The target is a protein from Mycobacterium aquaticum, annotated as a polyketide cyclase / dehydrase and lipid transport protein. The site on it consists mostly of loops, where nonpolar side chains lie among charged ones.

Target sequence: MIEIGSRKRNLPAPPHVVFHDLVSPRSAGVRSWLHLLDDEVAPDVLERQESGHVVWSSLWPRRVDARITFELRQGGPGGGTDLRWTLTVDEPAPDESLTGHMRKRINTLIHAKLRYTYGQ

The starting design was a 90-residue minibinder: NSVSKKLVFLLMAFVFRKGKLPKERLAKIVEAFLKENGISKEELLDLLKKNKKEMKKYLAKNIPSEKFSEKKFEEFYKKAIETIEKKVPN

A model of the two together, with the target as the first chain:
């Protein structure tokens, strides 16, 4: 298992709210933020620890071995949640094009779509 | 060029977790998997048929117990084989 992407950013919501949104598969299906592409599938929550971490199954039939791990921590003085996503796969790594696509999709879903639901 | 049993079992667990997928969607998932991994339809079917017991054990271990039963596995297996045979291109 190898890491092929990771990004840490603050989300303007408390950890229990972010956690709930990451572990609610039914709300993600037709919900406003989890906008999946035609070649993507809704993730399953493989692991969870309340307001600590969440592990998603792959969104991509092309790489069913992919995992997306979310680590949540209380934000600093500014509040919110410090969220780190980490993308792992089994060897060999996907080519650069697919790797870049997968990273971009996670960033879009989390730091554009989900984040937007918290912002004003 | 030998097909990894682990990778195929990961595919089956992936599909099993989705529950009752339409056959057309199951076929598209399998097609995308085969194309990316350079595996033929025939290689996949052969592996699934020869390793049914081991695959059942893998799914029983890796699927939450409330979602897995021997009956659900048998229904899934039958549907998967039929769908791959009939709806996945060569």
């Amino acid at each position: 298992m190898i890491e092929i992407g990771s990004r840490k950013r603050n989300l303007p919501a408390p950890p229990h709210v972010v956690f709930h949104d990451l572990v609610s598969p039914r709300s993600a299906g037709v919900r406003s933020w989890l906008h999946l592409l035609d070649d993507e599938v809704a993730p399953d929550v493989l692991e969870r620890q309340e307001s600590g971490h969440v592990v998603w199954s792959s969104l991509w039939p092309r790489r069913v071995d992919a995992r997306i791990t979310f680590e949540l921590r209380q934000g600093g003085p500014g509040g919110g949640t410090d969220l780190r996503w980490t993308l792992t796969v089994d060897e060999p790594a996907p080519d650069e094009s697919l790797t870049g696509h997968m990273r971009k999709r996670i960033n879009t879903l989390i730091h554009a779509k989900l984040r937007y639901t918290y912002g004003q | 060029n030998s097909v990894s049993k682990k990778l195929v079992f990961l595919l089956m667990a992936f599909v099993f977790r989705k529950g009752k997928l339409p056959k057309e969607r199951l076929a598209k998932i399998v097609e995308a998997f085969l194309k990316e991994n350079g595996i033929s339809k025939e290689e996949l079917l052969d592996l699934l048929k020869k390793n049914k017991k081991e695959m059942k054990k893998y799914l029983a271990k890796n699927i939450p117990s409330e979602k897995f039963s021997e009956k659900k596995f048998e229904e899934f297996y039958k549907k998967a084989i039929e769908t791959i045979e009939k709806k996945v291109p060569n």

All structures, and every verdict on whether a change helped binding, came from computation rather than measurement. Each variant was built on the best design so far, the incumbent, and compared with it.

At the start, the binder's L11, F14, I29 and F33 covered a nonpolar patch formed by the target's V41, P61 and V64. Around it, the binder's K6, K18 and E36 made salt bridges to the target's D90, D44 and R62, respectively.

With L11V installed, the design was predicted to be a far inferior binder. L11, in the first helix, had packed against the target's V64, and the variant yielded no reliable complex. Valine is shorter and less suited to helices, so either reach or helix stability may have suffered.

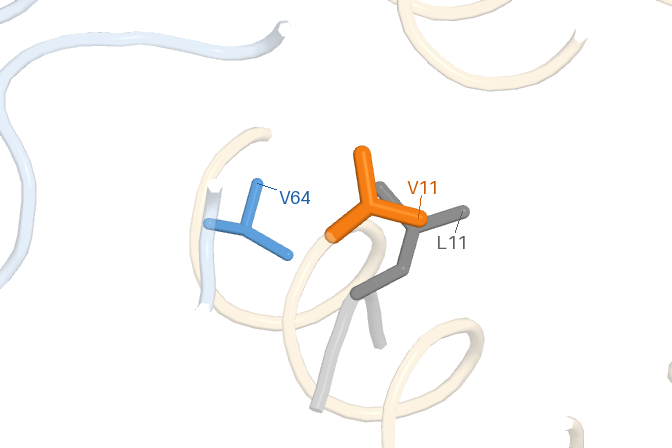
L11V beside the target's V64, with the old side chain gray, the new one orange and target residues blue. Only one of the repeated predictions is pictured each time, with dashes for its possible hydrogen bonds; the text follows the consensus of the predictions, so the two can differ.

The P22E variant brought neither gain nor loss in predicted binding. Neither proline nor glutamate made steady contact with the target from this binder loop, and the incumbent stayed.

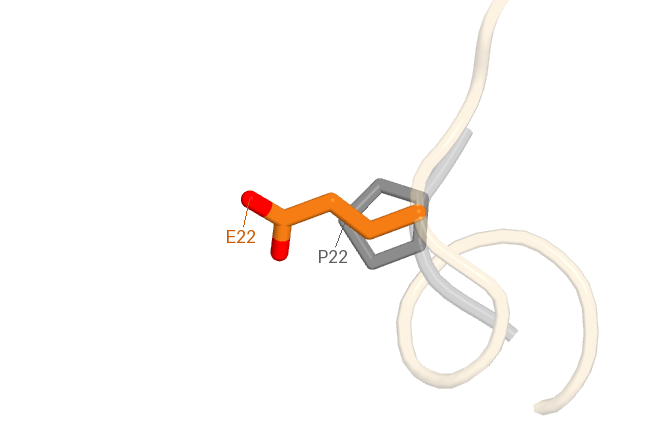
P22E, with no target residue near enough to draw.

When K56M was modeled, the complex was about as stable as before. This position in the third helix lay off the interface with either side chain. Elsewhere, the binder's K6 lost its salt bridge to the target's D90, suggesting that this pair contributed little. The change was not kept.

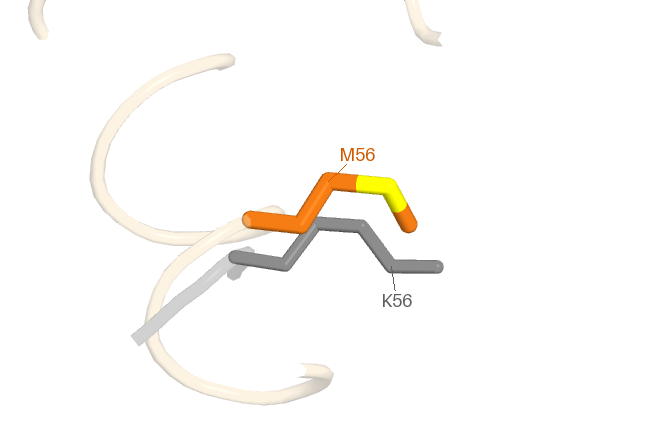
K56M, with no target residue within drawing range.

A pass on R17V/K18E predicted much weaker binding, with no trustworthy pose. Both positions lie in the first helix. R17 had rested on the target's D44 and L46, while K18 had packed on V41, hydrogen-bonded to the A42 backbone and paired with D44. Glutamate would face that aspartate with a like charge, a plausible penalty, though its effect could not be separated from the valine's.

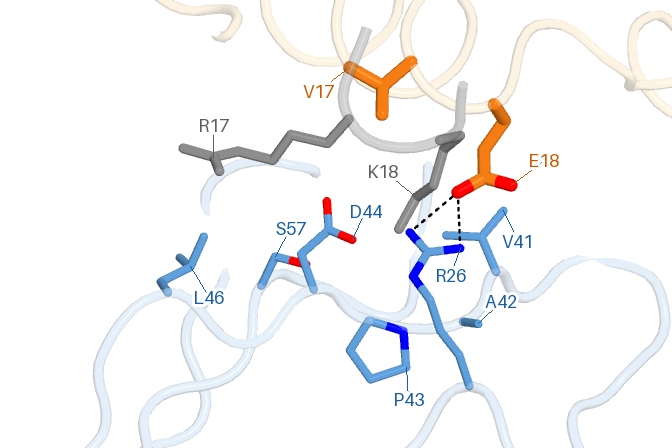
R17V/K18E near the target's V41, A42, D44 and L46.

When L10Q/K18F was applied, predicted binding fell steeply and the complex could not be placed with confidence. The binder's L10 had lain against the target's D65. Phenylalanine could supply neither the salt bridge nor the hydrogen bond of K18, but the glutamine may have shared the blame.

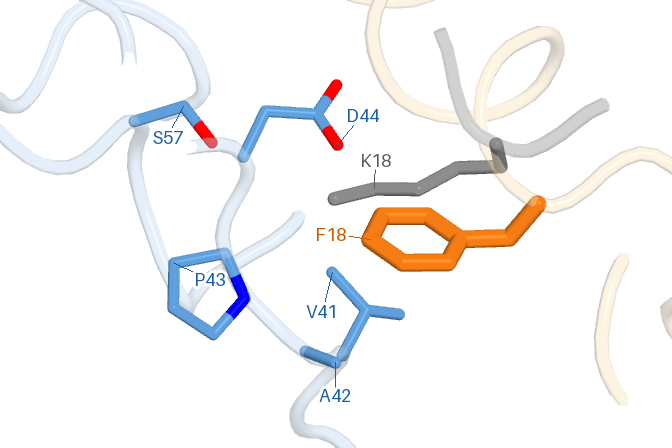
K18F beside the target's V41, A42, P43 and D44.

With R17H/E36Q installed, the model indicated a much poorer binder, again without a dependable pose. Histidine shortened the side chain that had reached the target's D44 and L46. Glutamine removed the charge with which E36, in the second helix, had paired with the target's R62. Either loss could have mattered.

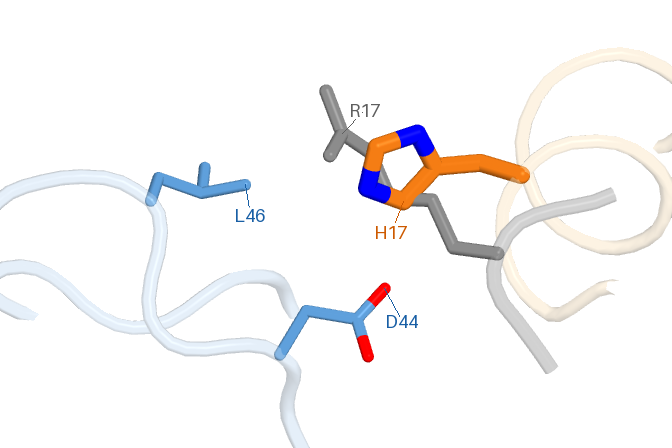
R17H with the target's D44 and L46.

The L10T/K79R variant was predicted to bind better and became the incumbent. Where leucine had packed only on the target's D65, T10 touched both V64 and D65. A small, partly polar side chain may suit this border between nonpolar and acidic surface. Position 79, in the fourth helix, made no steady contact before or after, but neither change was tested alone. The binder's R17 also came close to the target's R67, a pairing of like charges.

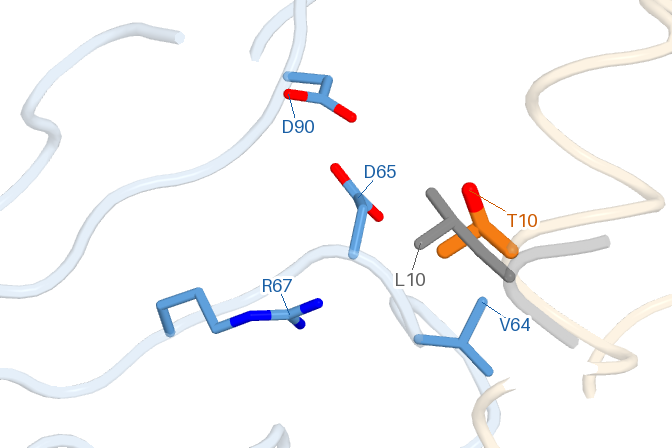
L10T among the target's V64, D65, R67 and D90.

When L21E/A32K was modeled, the complex was severely destabilized and its arrangement became uncertain. The binder's loop residue L21 had had no steady target contact, while A32 in the second helix had grazed the target's P61 and R62. Lysine might have crowded that spot or repelled R62, or glutamate might have disturbed the binder's own fold.

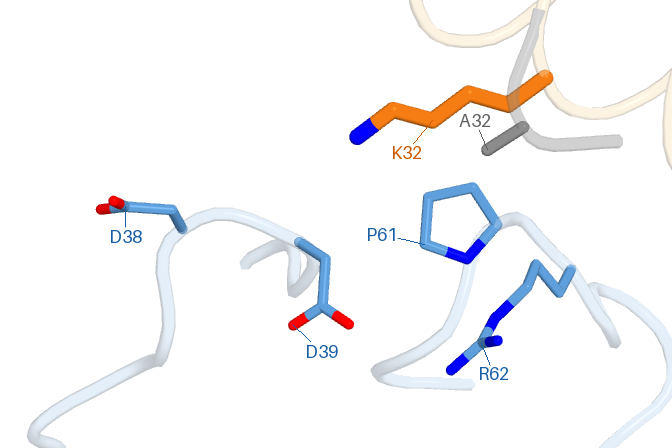
A32K near the target's D38, D39, P61 and R62.

Modeling F14Q pointed to a large loss of predicted binding and gave no credible pose. From the first helix, F14 had spanned the target's V41, S58 and V64. Glutamine probably could not replace the broad nonpolar face of the ring.

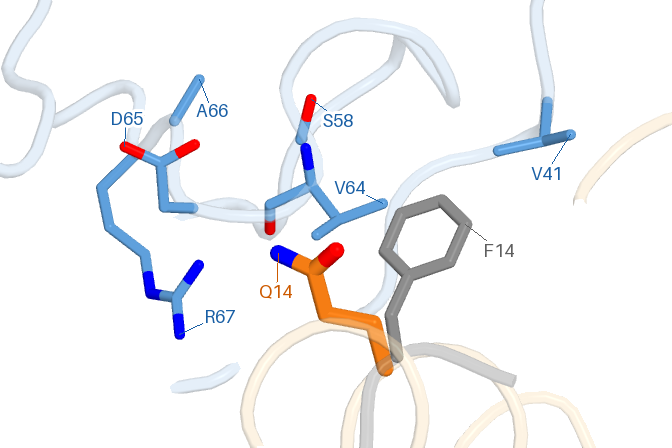
F14Q laid onto the earlier design's pose, near the target's V41, S58 and V64.

With R17Q applied, predicted binding went down. Arginine had packed on the target's D44 and L46, which glutamine only brushed. The like-charge pairing with R67 disappeared, but arginine's reach, and perhaps its attraction to D44, apparently outweighed that relief.

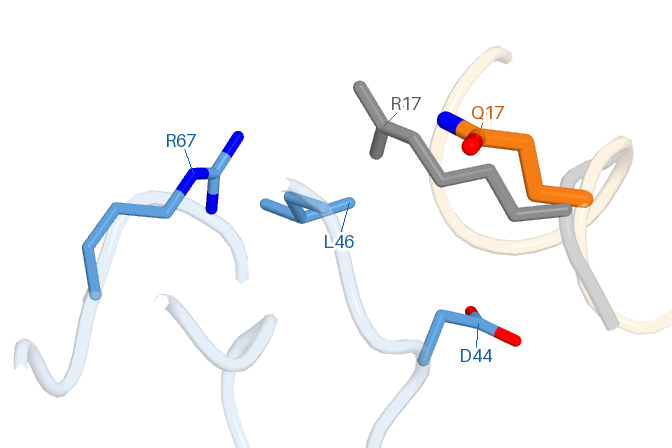
R17Q with the target's D44, L46 and R67.

Installing F14R gave a design expected to be far inferior, with no convincing complex. Arginine kept bulk but brought a charge to the patch around the target's V41 and V64. Together with F14Q, this suggested that the position needed a nonpolar side chain.

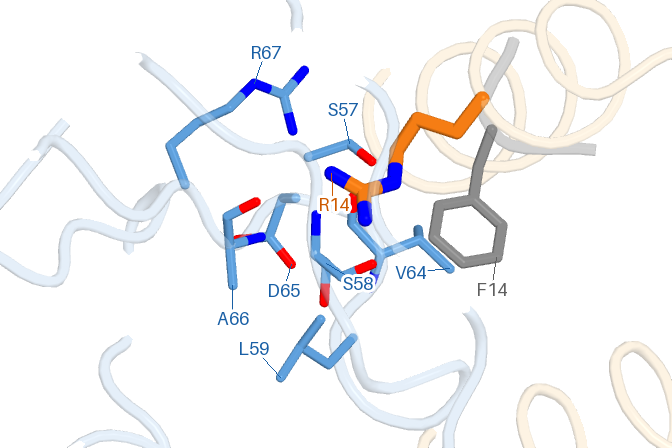
F14R laid onto the earlier design's pose, near the target's S58, V64 and R67.

The I29F variant bound worse in the model and was dropped. From the second helix, phenylalanine packed on the target's V41 and P61, just as isoleucine had. Meanwhile the binder's F14 gained contact with P61 and T10 lost contact with D65, so the larger ring may have shifted the fit.

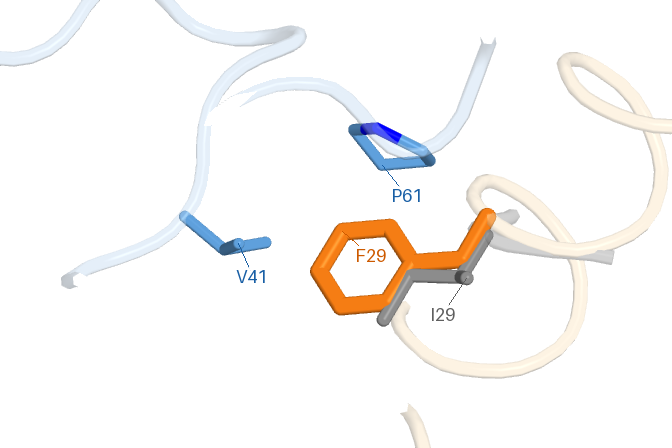
I29F against the target's V41 and P61.

When E36V was modeled, the complex was strongly destabilized and no reliable pose remained. Glutamate had both packed against the target's R62 and formed a salt bridge with it. The earlier variant containing E36Q had also lacked this charge and fared as badly, consistent with a need for an acid here.

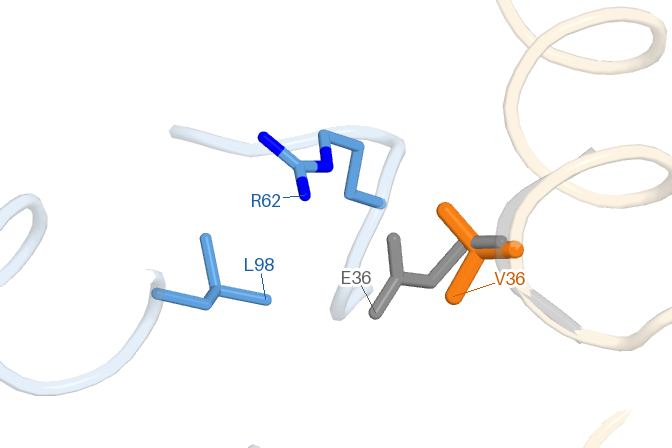
E36V laid onto the earlier design's pose, with the target's R62 and L98.

A pass on F33Y showed little effect on predicted binding, and the incumbent stayed. Tyrosine in the second helix packed on the target's V64 as phenylalanine had. The binder's T10 lost contact with V64 and D65, and L11 with V64, without an evident net cost.

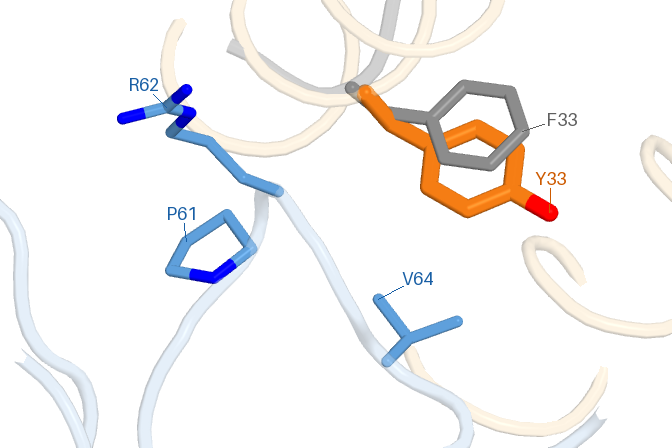
F33Y near the target's P61, R62 and V64.

With F33W applied, predicted binding rose sharply, and this variant became the incumbent. Tryptophan still packed on the target's V64, while the binder's T10 lost that contact. No new partner accounted for the gain. The broader indole may have covered V64 more fully than either phenylalanine or tyrosine could.

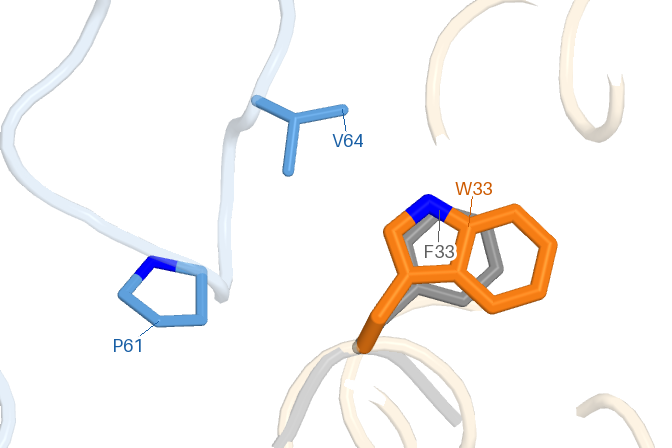
F33W beside the target's P61 and V64.

With L7Q installed, the design was predicted to be a superior binder, and the change was carried forward. Neither side chain at this first-helix position touched the target steadily, although the binder's T10 regained contact with V64. The benefit was presumably indirect, and the contacts did not establish its cause.

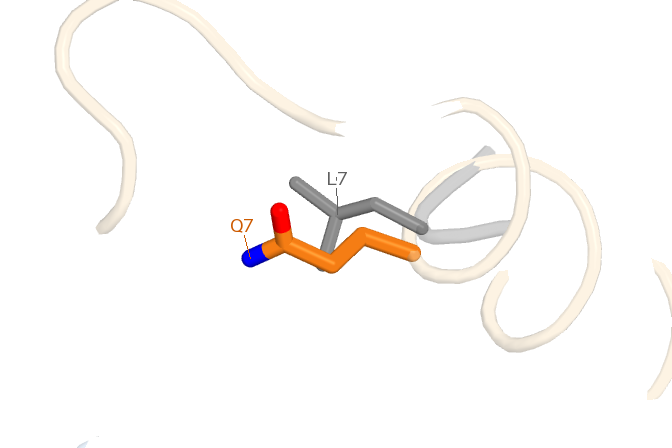
L7Q, with no target residue close enough to show.

The K6Y variant was computed to bind far worse and was discarded. In the incumbent, K6 had only skimmed the target's D90. Tyrosine made no steady contact, while the binder's A32 settled against P61. These small differences did not explain so large a drop, though losing a positive charge near D90 may have contributed.

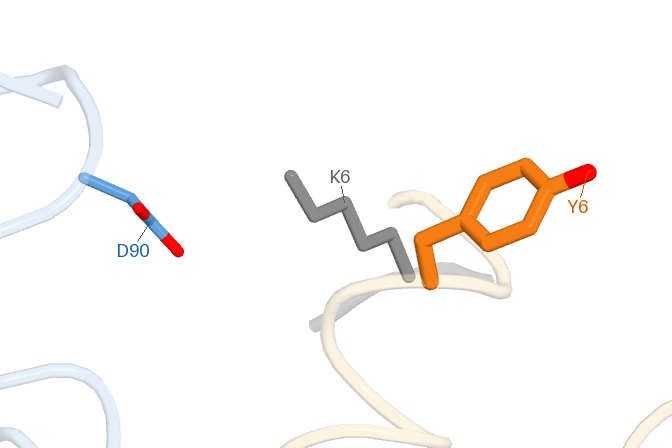
K6Y with the target's D90.

The best design overall carried L7Q/L10T/F33W/K79R. It had a confidently modeled interface and was predicted to bind far better than the starting design.

Final sequence: NSVSKKQVFTLMAFVFRKGKLPKERLAKIVEAWLKENGISKEELLDLLKKNKKEMKKYLAKNIPSEKFSEKKFEEFYKRAIETIEKKVPN

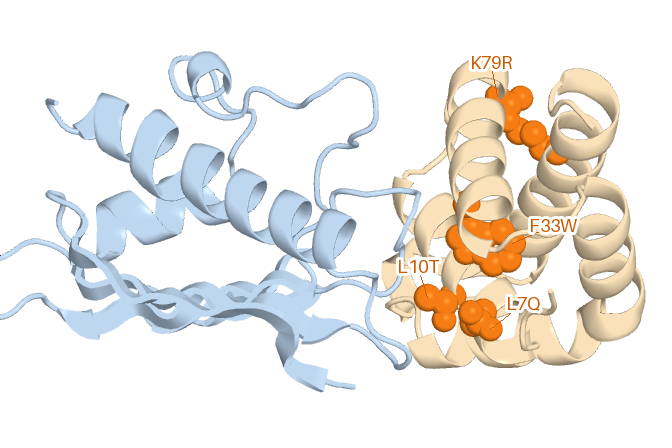
The final complex, with the target pale blue, the binder pale orange and side chains that differ from the start as orange spheres.

For this target, the predictions favored nonpolar packing over its V41, P61 and V64, supplied by the binder's first two helices. That meant leucine at binder position 11, phenylalanine at 14, isoleucine at 29 and tryptophan at 33. Around this core, they favored the binder's E36 opposite the target's R62, and long basic side chains in R17 on L46 and K18 at D44 and the A42 backbone. The binder's K18, however, was only ever changed alongside another residue. Threonine at 10, tested together with R79, and glutamine at 7 accompanied further predicted gains.

The changes to avoid, by the same predictions, were a polar or charged residue at binder position 14, shorter side chains at 11 or 17, loss of the acid at 36, and tyrosine in place of K6. Added bulk had to be judged position by position, since a larger ring helped at 33 while an aromatic replacement hurt at 29.